The target is translation initiation factor 6 from Archaea.

Target sequence: MNLNKIPYIGIFALATDDYLIVPQRFGKIPKKQILGTMDVKIVPSEISQSPLIGILSAGNKSGLVVPDLIESGEKELEEKLSIRVARVPGKYTALGNQVLANDNGAIVSPNLPDKAVKIVEKTLNVQAERGTIAGLKSVGSAGVATNKGVLLHPDASKEELGKVEEALGVQGDIGTALGGVKYVGACMVANSLGVLTGESTTGPELGRIESSLGFV

Starting binder sequence: SRMEELLELLIEAQDDPELQNIVAKVIEVVSDIAEEDTSDEEIREELLAQLRKLQSKAEKFLEEVDEDEKFVRRVARRLLDQIKAVLAELEAQ

Here is the predicted structure of the unmutated complex.
Amino acid sequence: MNLNKIPYIGIFALATDDYLIVPQRFGKIPKKQILGTMDVKIVPSEISQSPLIGILSAGNKSGLVVPDLIESGEKELEEKLSIRVARVPGKYTALGNQVLANDNGAIVSPNLPDKAVKIVEKTLNVQAERGTIAGLKSVGSAGVATNKGVLLHPDASKEELGKVEEALGVQGDIGTALGGVKYVGACMVANSLGVLTGESTTGPELGRIESSLGFV
Amino acid sequence: SRMEELLELLIEAQDDPELQNIVAKVIEVVSDIAEEDTSDEEIREELLAQLRKLQSKAEKFLEEVDEDEKFVRRVARRLLDQIKAVLAELEAQ
């Protein structure tokens, strides 16, 4: 499926096993298809008055981290989702690109200062470890993680994959989406029950996605 | 595609938060263009105004960044090229 006629679902949305945050400004969403794929509470919102929810935020069942930019709806999200929402201070605002997390752990960009890492750890109730994927500091764009598995950028090393698997407590593999796009975290959202990816994702790619994320 | 190129620029800007923020705003406007009825003159003029402000920010970034930062400058020029292309497409309507 595409959101807002754009196949890069992971730019605009954030999924966990409990919730899916989608942009408030996206008026028409295929709710029946989403609920058939993921069993989640669908929450329309915006982060820092932006539809770039997947780029700007990172979350799991325990909490959500957002940039400390414009005050925008964080308390409403806390109430709707029954989670902690924390604003992370500093100049690095694309937190969704800088954090790859599930309910068991997190890999974070080497660029995040210690204060930001501590907020991520406290808010998501995990230990975080600095690392790269395919040499990229944007680990959240280079990977997608669930509580069942992980899919990484195809140029990820065996050492990088092993570190991610250990930190997140899952197994995984490498792959692409959308006909060869390597930034798999930008291409999809996923949880333990399913994956939403753009319409141009091929059959072989979908097979790799499903095996890596533990659906088959 | 344009969104894939912008995503690449966002990732390449990972060490420069100011440039990263400009790229993110361009992604936001390109997303709005896909959603909006750009044949509506008021909508189109608002999108054009946002793009022109982003063009000015990218140009100012290039003026202020150290000449020795060749990689960052190359990313900013590619971003500026993308902004100009979107402006041209939208103005041609």

Nothing here is measured in an experiment; all structures and effects on binding are computed predictions.

## Step 1: L10I/Q14R/D32K

In the starting binder, the first reference, L10 packs against target I55, Q14 hydrogen-bonds to target N111, K137 and S138, and D32 forms a salt bridge with target R25. The triple substitution is predicted to bind far more weakly and is discarded. No reliable pose emerges. Placing positive charges near target K137 and R25 may cause repulsion, although the individual effects cannot be separated.

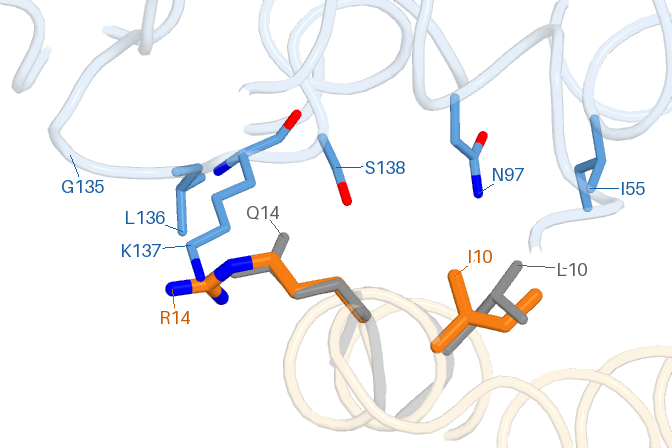
Q14R and L10I laid onto the earlier pose near target I55, K137 and S138, with old side chains gray, new ones orange and target residues blue. In every panel, a dashed line is a polar contact in that particular model; only those that persist from model to model count as bonds in the text.

## Step 2: E4I/L7A/E28Q

Binder E4 grazes target Y8 and V181, L7 rests on target Y183 and A186, and E28 pairs with target R25 beside S50 and P51. The result is a large predicted loss, so the reference stands. The variant cannot be placed with confidence. Less hydrophobic surface at position 7 and the missing charge at position 28 are both plausible causes.

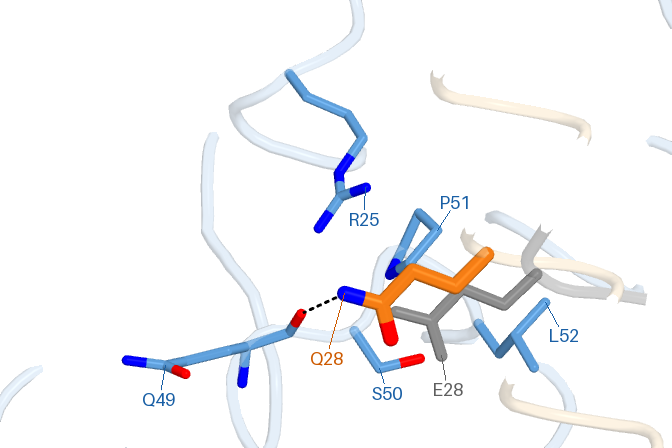
E28Q with target R25, S50, P51 and L52.

## Step 3: I27M/L48I

I27, in binder helix 2, contacts target L52, while L48 in helix 3 has no consistent target contact. This variant is predicted to bind more tightly and becomes the reference. M27 reaches target I11, and binder E4 and S31 gain hydrogen bonds to target Y8 and N4, respectively. Flexible methionine may suit this hydrophobic patch, but L48I could also contribute.

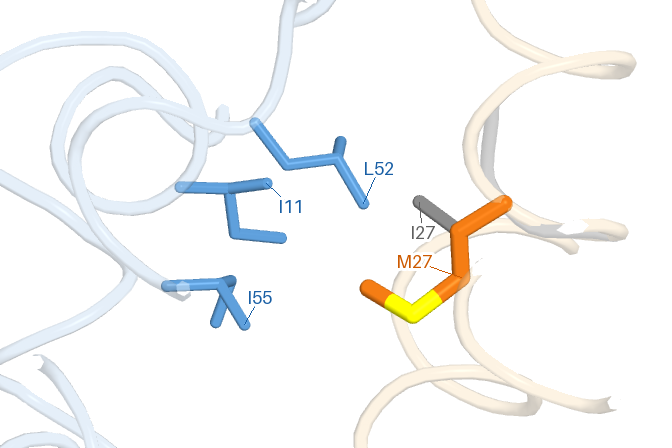
I27M beside target I11, L52 and I55.

## Step 4: Q20F/A24I/A34S

Along binder helix 2, Q20 and A24 lightly touch target Y92 and L52, respectively, and A34 sits against target I6. Predicted binding weakens, and the substitutions are dropped. F20 meets target A94, I24 remains a marginal contact, and S34 stays on target I6. Elsewhere, binder M3, I11 and Q14 lose contacts with target I6, S138 and N111, respectively, suggesting that the changes disturb the seating of helix 1.

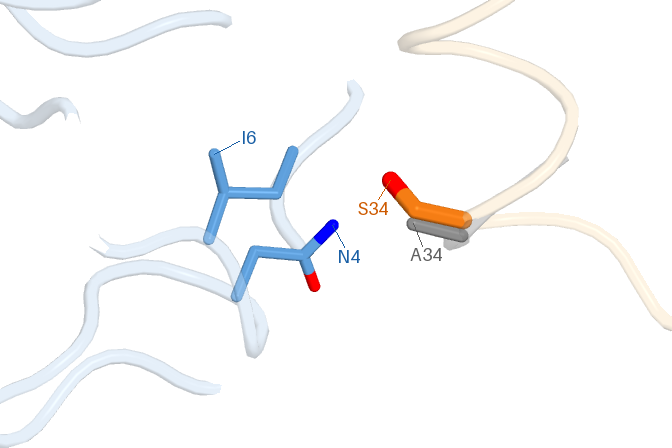
A34S next to target N4 and I6.

## Step 5: I11T/D15Q

Binder I11, in helix 1, lies against target L136, S138 and Y183. In the following loop, D15 hydrogen-bonds to target N111 and forms a salt bridge with K137. The pair produces a large predicted loss and is not kept. T11 only skims the target, Q15 touches target N111 without either polar interaction, and binder E4 loses target Y8. Both reduced hydrophobic packing and the lost charge probably matter.

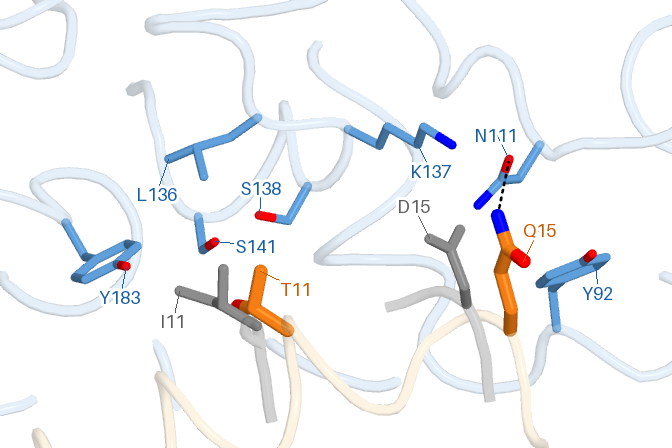
I11T and D15Q among target N111, L136, K137, S138 and Y183.

## Step 6: Q14E

Binder Q14 makes a backbone hydrogen bond to target N111 and lies against target K137, bonding to its backbone. Glutamate gives a predicted gain and is carried forward. E14 retains these contacts and adds hydrogen bonds to the backbone and side chain of target S138, while binder D15 now also packs against K137. A carboxylate probably suits this target loop, which offers backbone amides and a hydroxyl beside a positive charge.

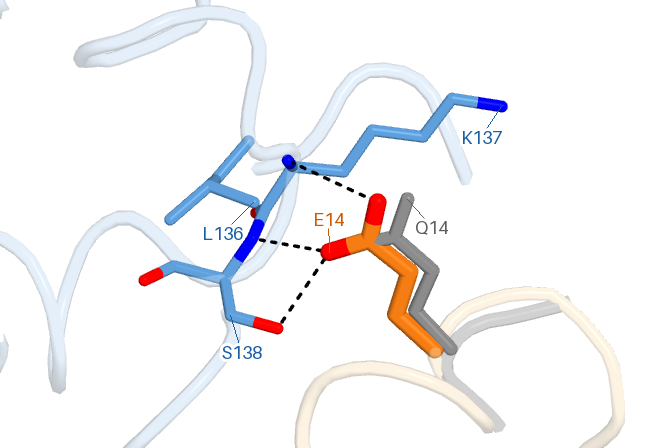
Q14E at target L136, K137 and S138.

## Step 7: Q20L

Binder Q20 makes only glancing contact with target A94, N97 and Q98. With leucine here, the binder is predicted to bind much more weakly, and the reference is retained. L20 engages target L52 and I55, but the pose shifts and helix 1 trades contacts, with binder M3 leaving target I11. The new hydrophobic side chain may draw the binder into a less favorable position.

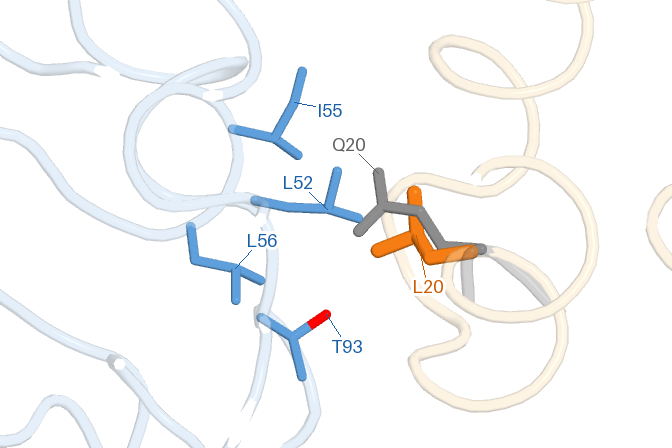
Q20L near target L52, I55, L56 and T93, with the old binder laid onto the new pose.

## Step 8: E14N

Binder E14 is hydrogen-bonded to target N111, K137 and S138. Asparagine brings a predicted loss, so glutamate stays. N14 bonds to target Q98 and S138 but gives up N111 and K137, and binder I11 loses target L136. The shorter, neutral side chain seems unable to reproduce the glutamate network.

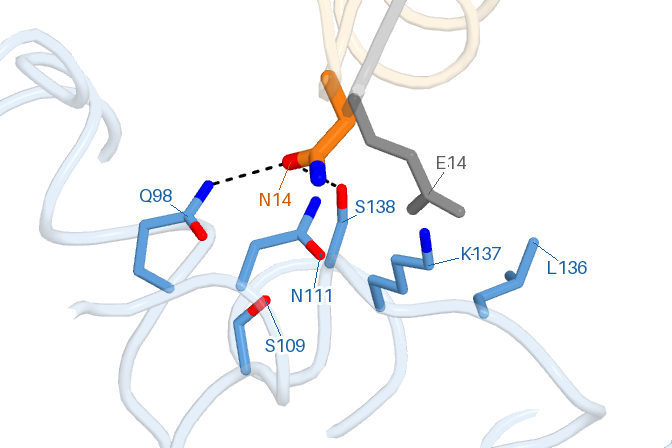
E14N with target Q98, N111, K137 and S138.

## Step 9: S31T

S31, in binder helix 2, rests against target F12. Predicted binding is essentially unchanged, and the reference keeps serine. T31 additionally touches target F26 and P51, and binder E28 picks up target L52. The extra methyl group appears to fit, but the contacts do not explain why it brings no benefit.

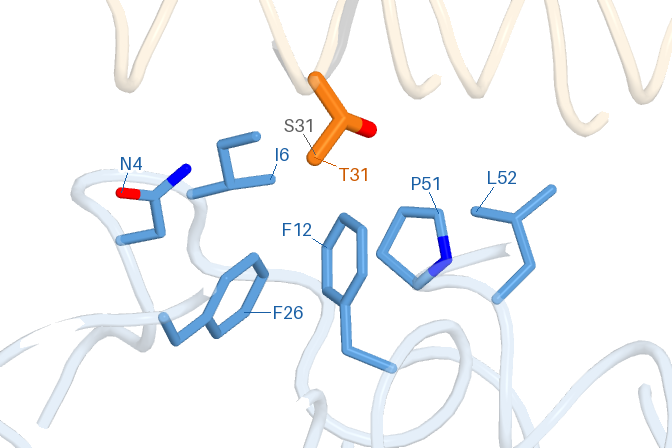
S31T beside target F12, F26 and P51.

## Step 10: E14Q/D15P

Binder E14 and D15 together hold target N111, K137 and S138 through hydrogen bonds and a salt bridge. A large predicted loss follows, leaving the reference as it is. The pose shifts, with Q14 moving to target A94 and Q98 and P15 merely brushing target K91 and Y92. Step 6 already favors glutamate over glutamine; proline removes a second charge and may also distort the binder loop.

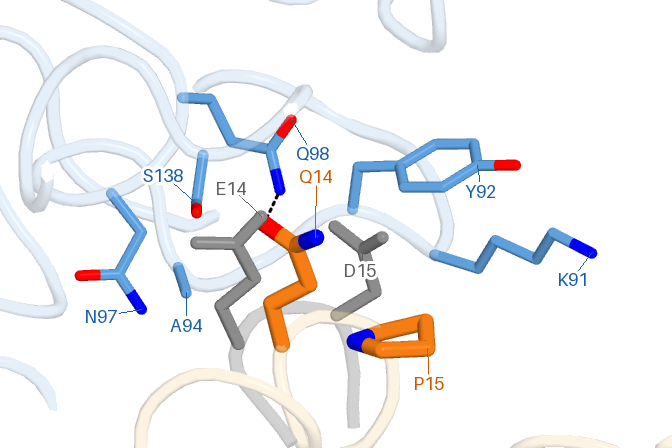
E14Q and D15P near target K91, Y92, A94 and Q98, with the old binder laid onto the new pose.

## Step 11: I11Y

Binder I11 nestles among target L136, S138, S141 and Y183. The tyrosine variant is predicted to bind far more weakly and is set aside. Y11 gains a hydrogen bond to target S141 but loses L136 and S138, and binder L7 comes off target Y183. The ring is probably too bulky for this site.

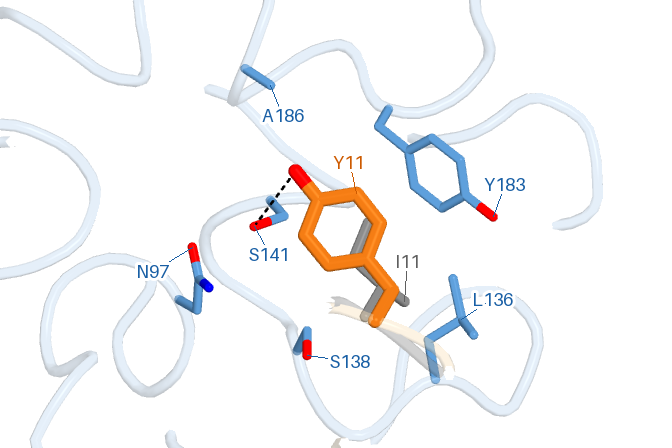
I11Y among target L136, S138, S141 and Y183.

## Step 12: E4R/A24M/E35V

Binder E4 hydrogen-bonds to target Y8, A24 scarcely reaches target L52, and E35 lies on target F26. Together the substitutions yield a predicted gain and define the new reference. R4 packs against target Y8 and V181 without the hydrogen bond, M24 covers target L52, I55 and A94, and V35 touches target N4. Binder M27 also gains target L52. Fuller coverage of this hydrophobic patch is a plausible explanation, though no substitution is tested alone.

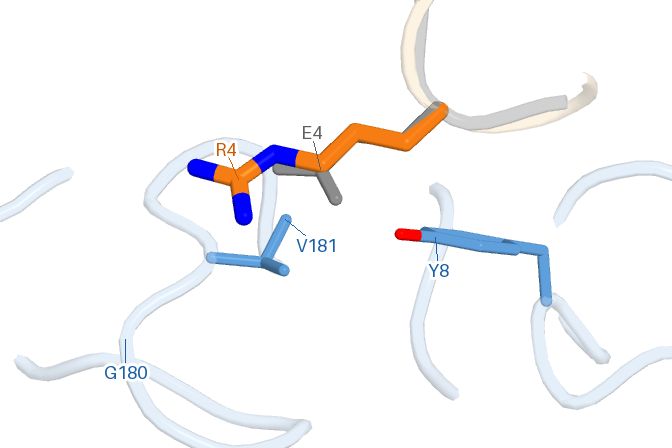
E4R with target Y8, G180 and V181.

## Step 13: L7Y/I11V/E36Y

Binder L7 contacts target Y183 and A186, binder I11 contacts target L136, S138, S141 and Y183, and binder loop residue E36 has no regular partner on the target. The variant is predicted to bind more tightly and replaces the reference. Y7 keeps the leucine's partners, extends to target I11 and I55, and hydrogen-bonds to target N97 and S141. V11 retains target L136 and Y183, while Y36 only grazes target R25. Tyrosine at position 7 may suit a site that is both hydrophobic and polar, with the smaller valine perhaps making room, but the contributions are not isolated.

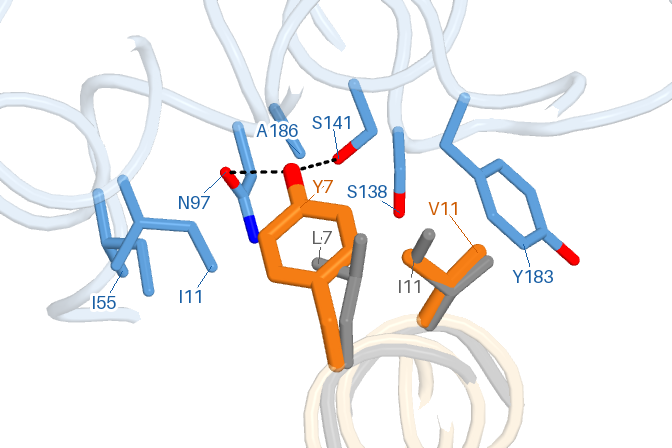
L7Y and I11V among target I11, I55, N97, S141 and Y183.

## Step 14: R4E

Binder R4 lies along target Y8 and V181. Reversing its charge leaves predicted binding about the same, and arginine is retained. E4 recovers the hydrogen bond to target Y8 and gives up V181. The exchange appears even, which suggests that the predicted gain in step 12 owes more to its other substitutions.

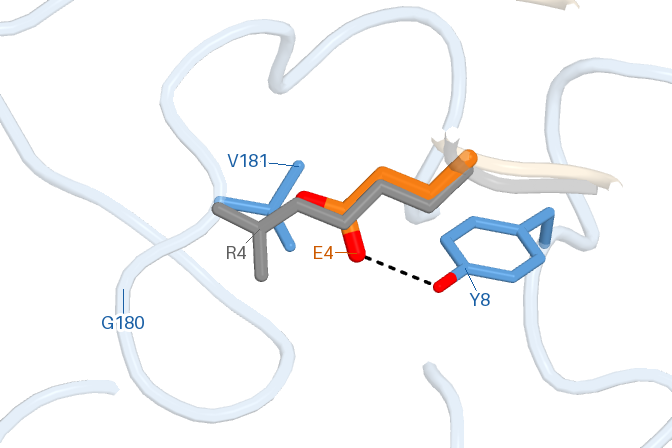
R4E beside target Y8, G180 and V181.

## Step 15: Y7R/E14P

Binder Y7 combines broad packing with hydrogen bonds to target N97 and S141, and binder E14 engages target N111, K137 and S138. Replacing both causes a large predicted loss, and neither substitution is kept. R7 touches target Y8, Y183 and A186 but lacks the hydrogen bonds, and P14 makes no lasting target contact. Disruption of either polar network could account for the result.

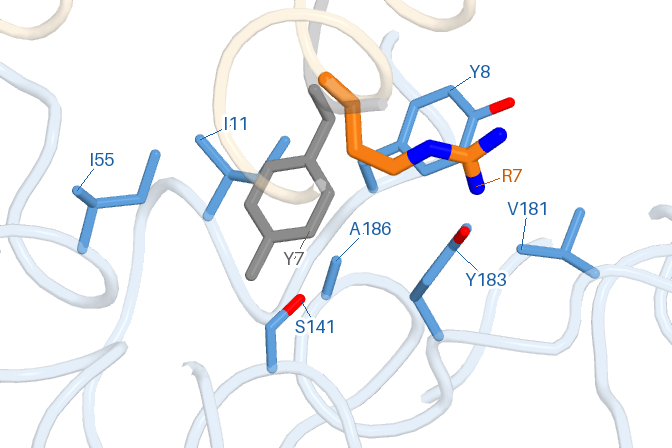
Y7R with target Y8, S141, Y183 and A186.

## The best design and what the target favors

The best design is the reference from step 13. It carries E4R/L7Y/I11V/Q14E/A24M/I27M/E35V/E36Y/L48I and is predicted to bind far more tightly than the starting binder, with a confidently modelled interface.

Final binder sequence: SRMRELYELLVEAEDDPELQNIVMKVMEVVSDIAVYDTSDEEIREELIAQLRKLQSKAEKFLEEVDEDEKFVRRVARRLLDQIKAVLAELEAQ

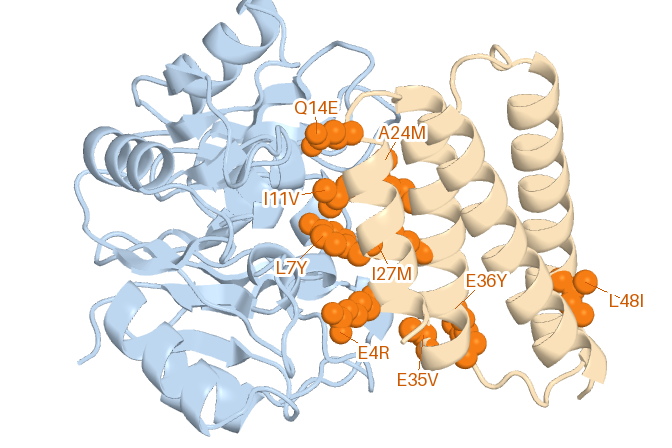
The final complex, with the target pale blue, the binder pale orange and side chains that differ from the start as orange spheres.

The predictions favor an acidic binder loop against target N111, K137 and S138. Glutamate at position 14 has the most direct support, outperforming both glutamine and asparagine, while aspartate at 15 supplies the salt bridge. In helix 1, they favor tyrosine at 7, reaching target N97 and S141, combined with a compact aliphatic residue at 11. In helix 2, the favored design covers target L52 and I55 with methionines at 24 and 27 and keeps acidic residues at 28 and 32, near target S50 and R25. Most of these helix preferences rest on combined substitutions.

Binder position 4 tolerates arginine or glutamate, and position 31 serine or threonine. The predictions disfavor tyrosine at 11 and leucine in place of the polar glutamine at 20. They also disfavor combinations that put alanine or arginine at 7, or that replace the loop residues with proline or a positive charge. New contacts tend to be favored only when the pose and the loop's hydrogen bonds are preserved.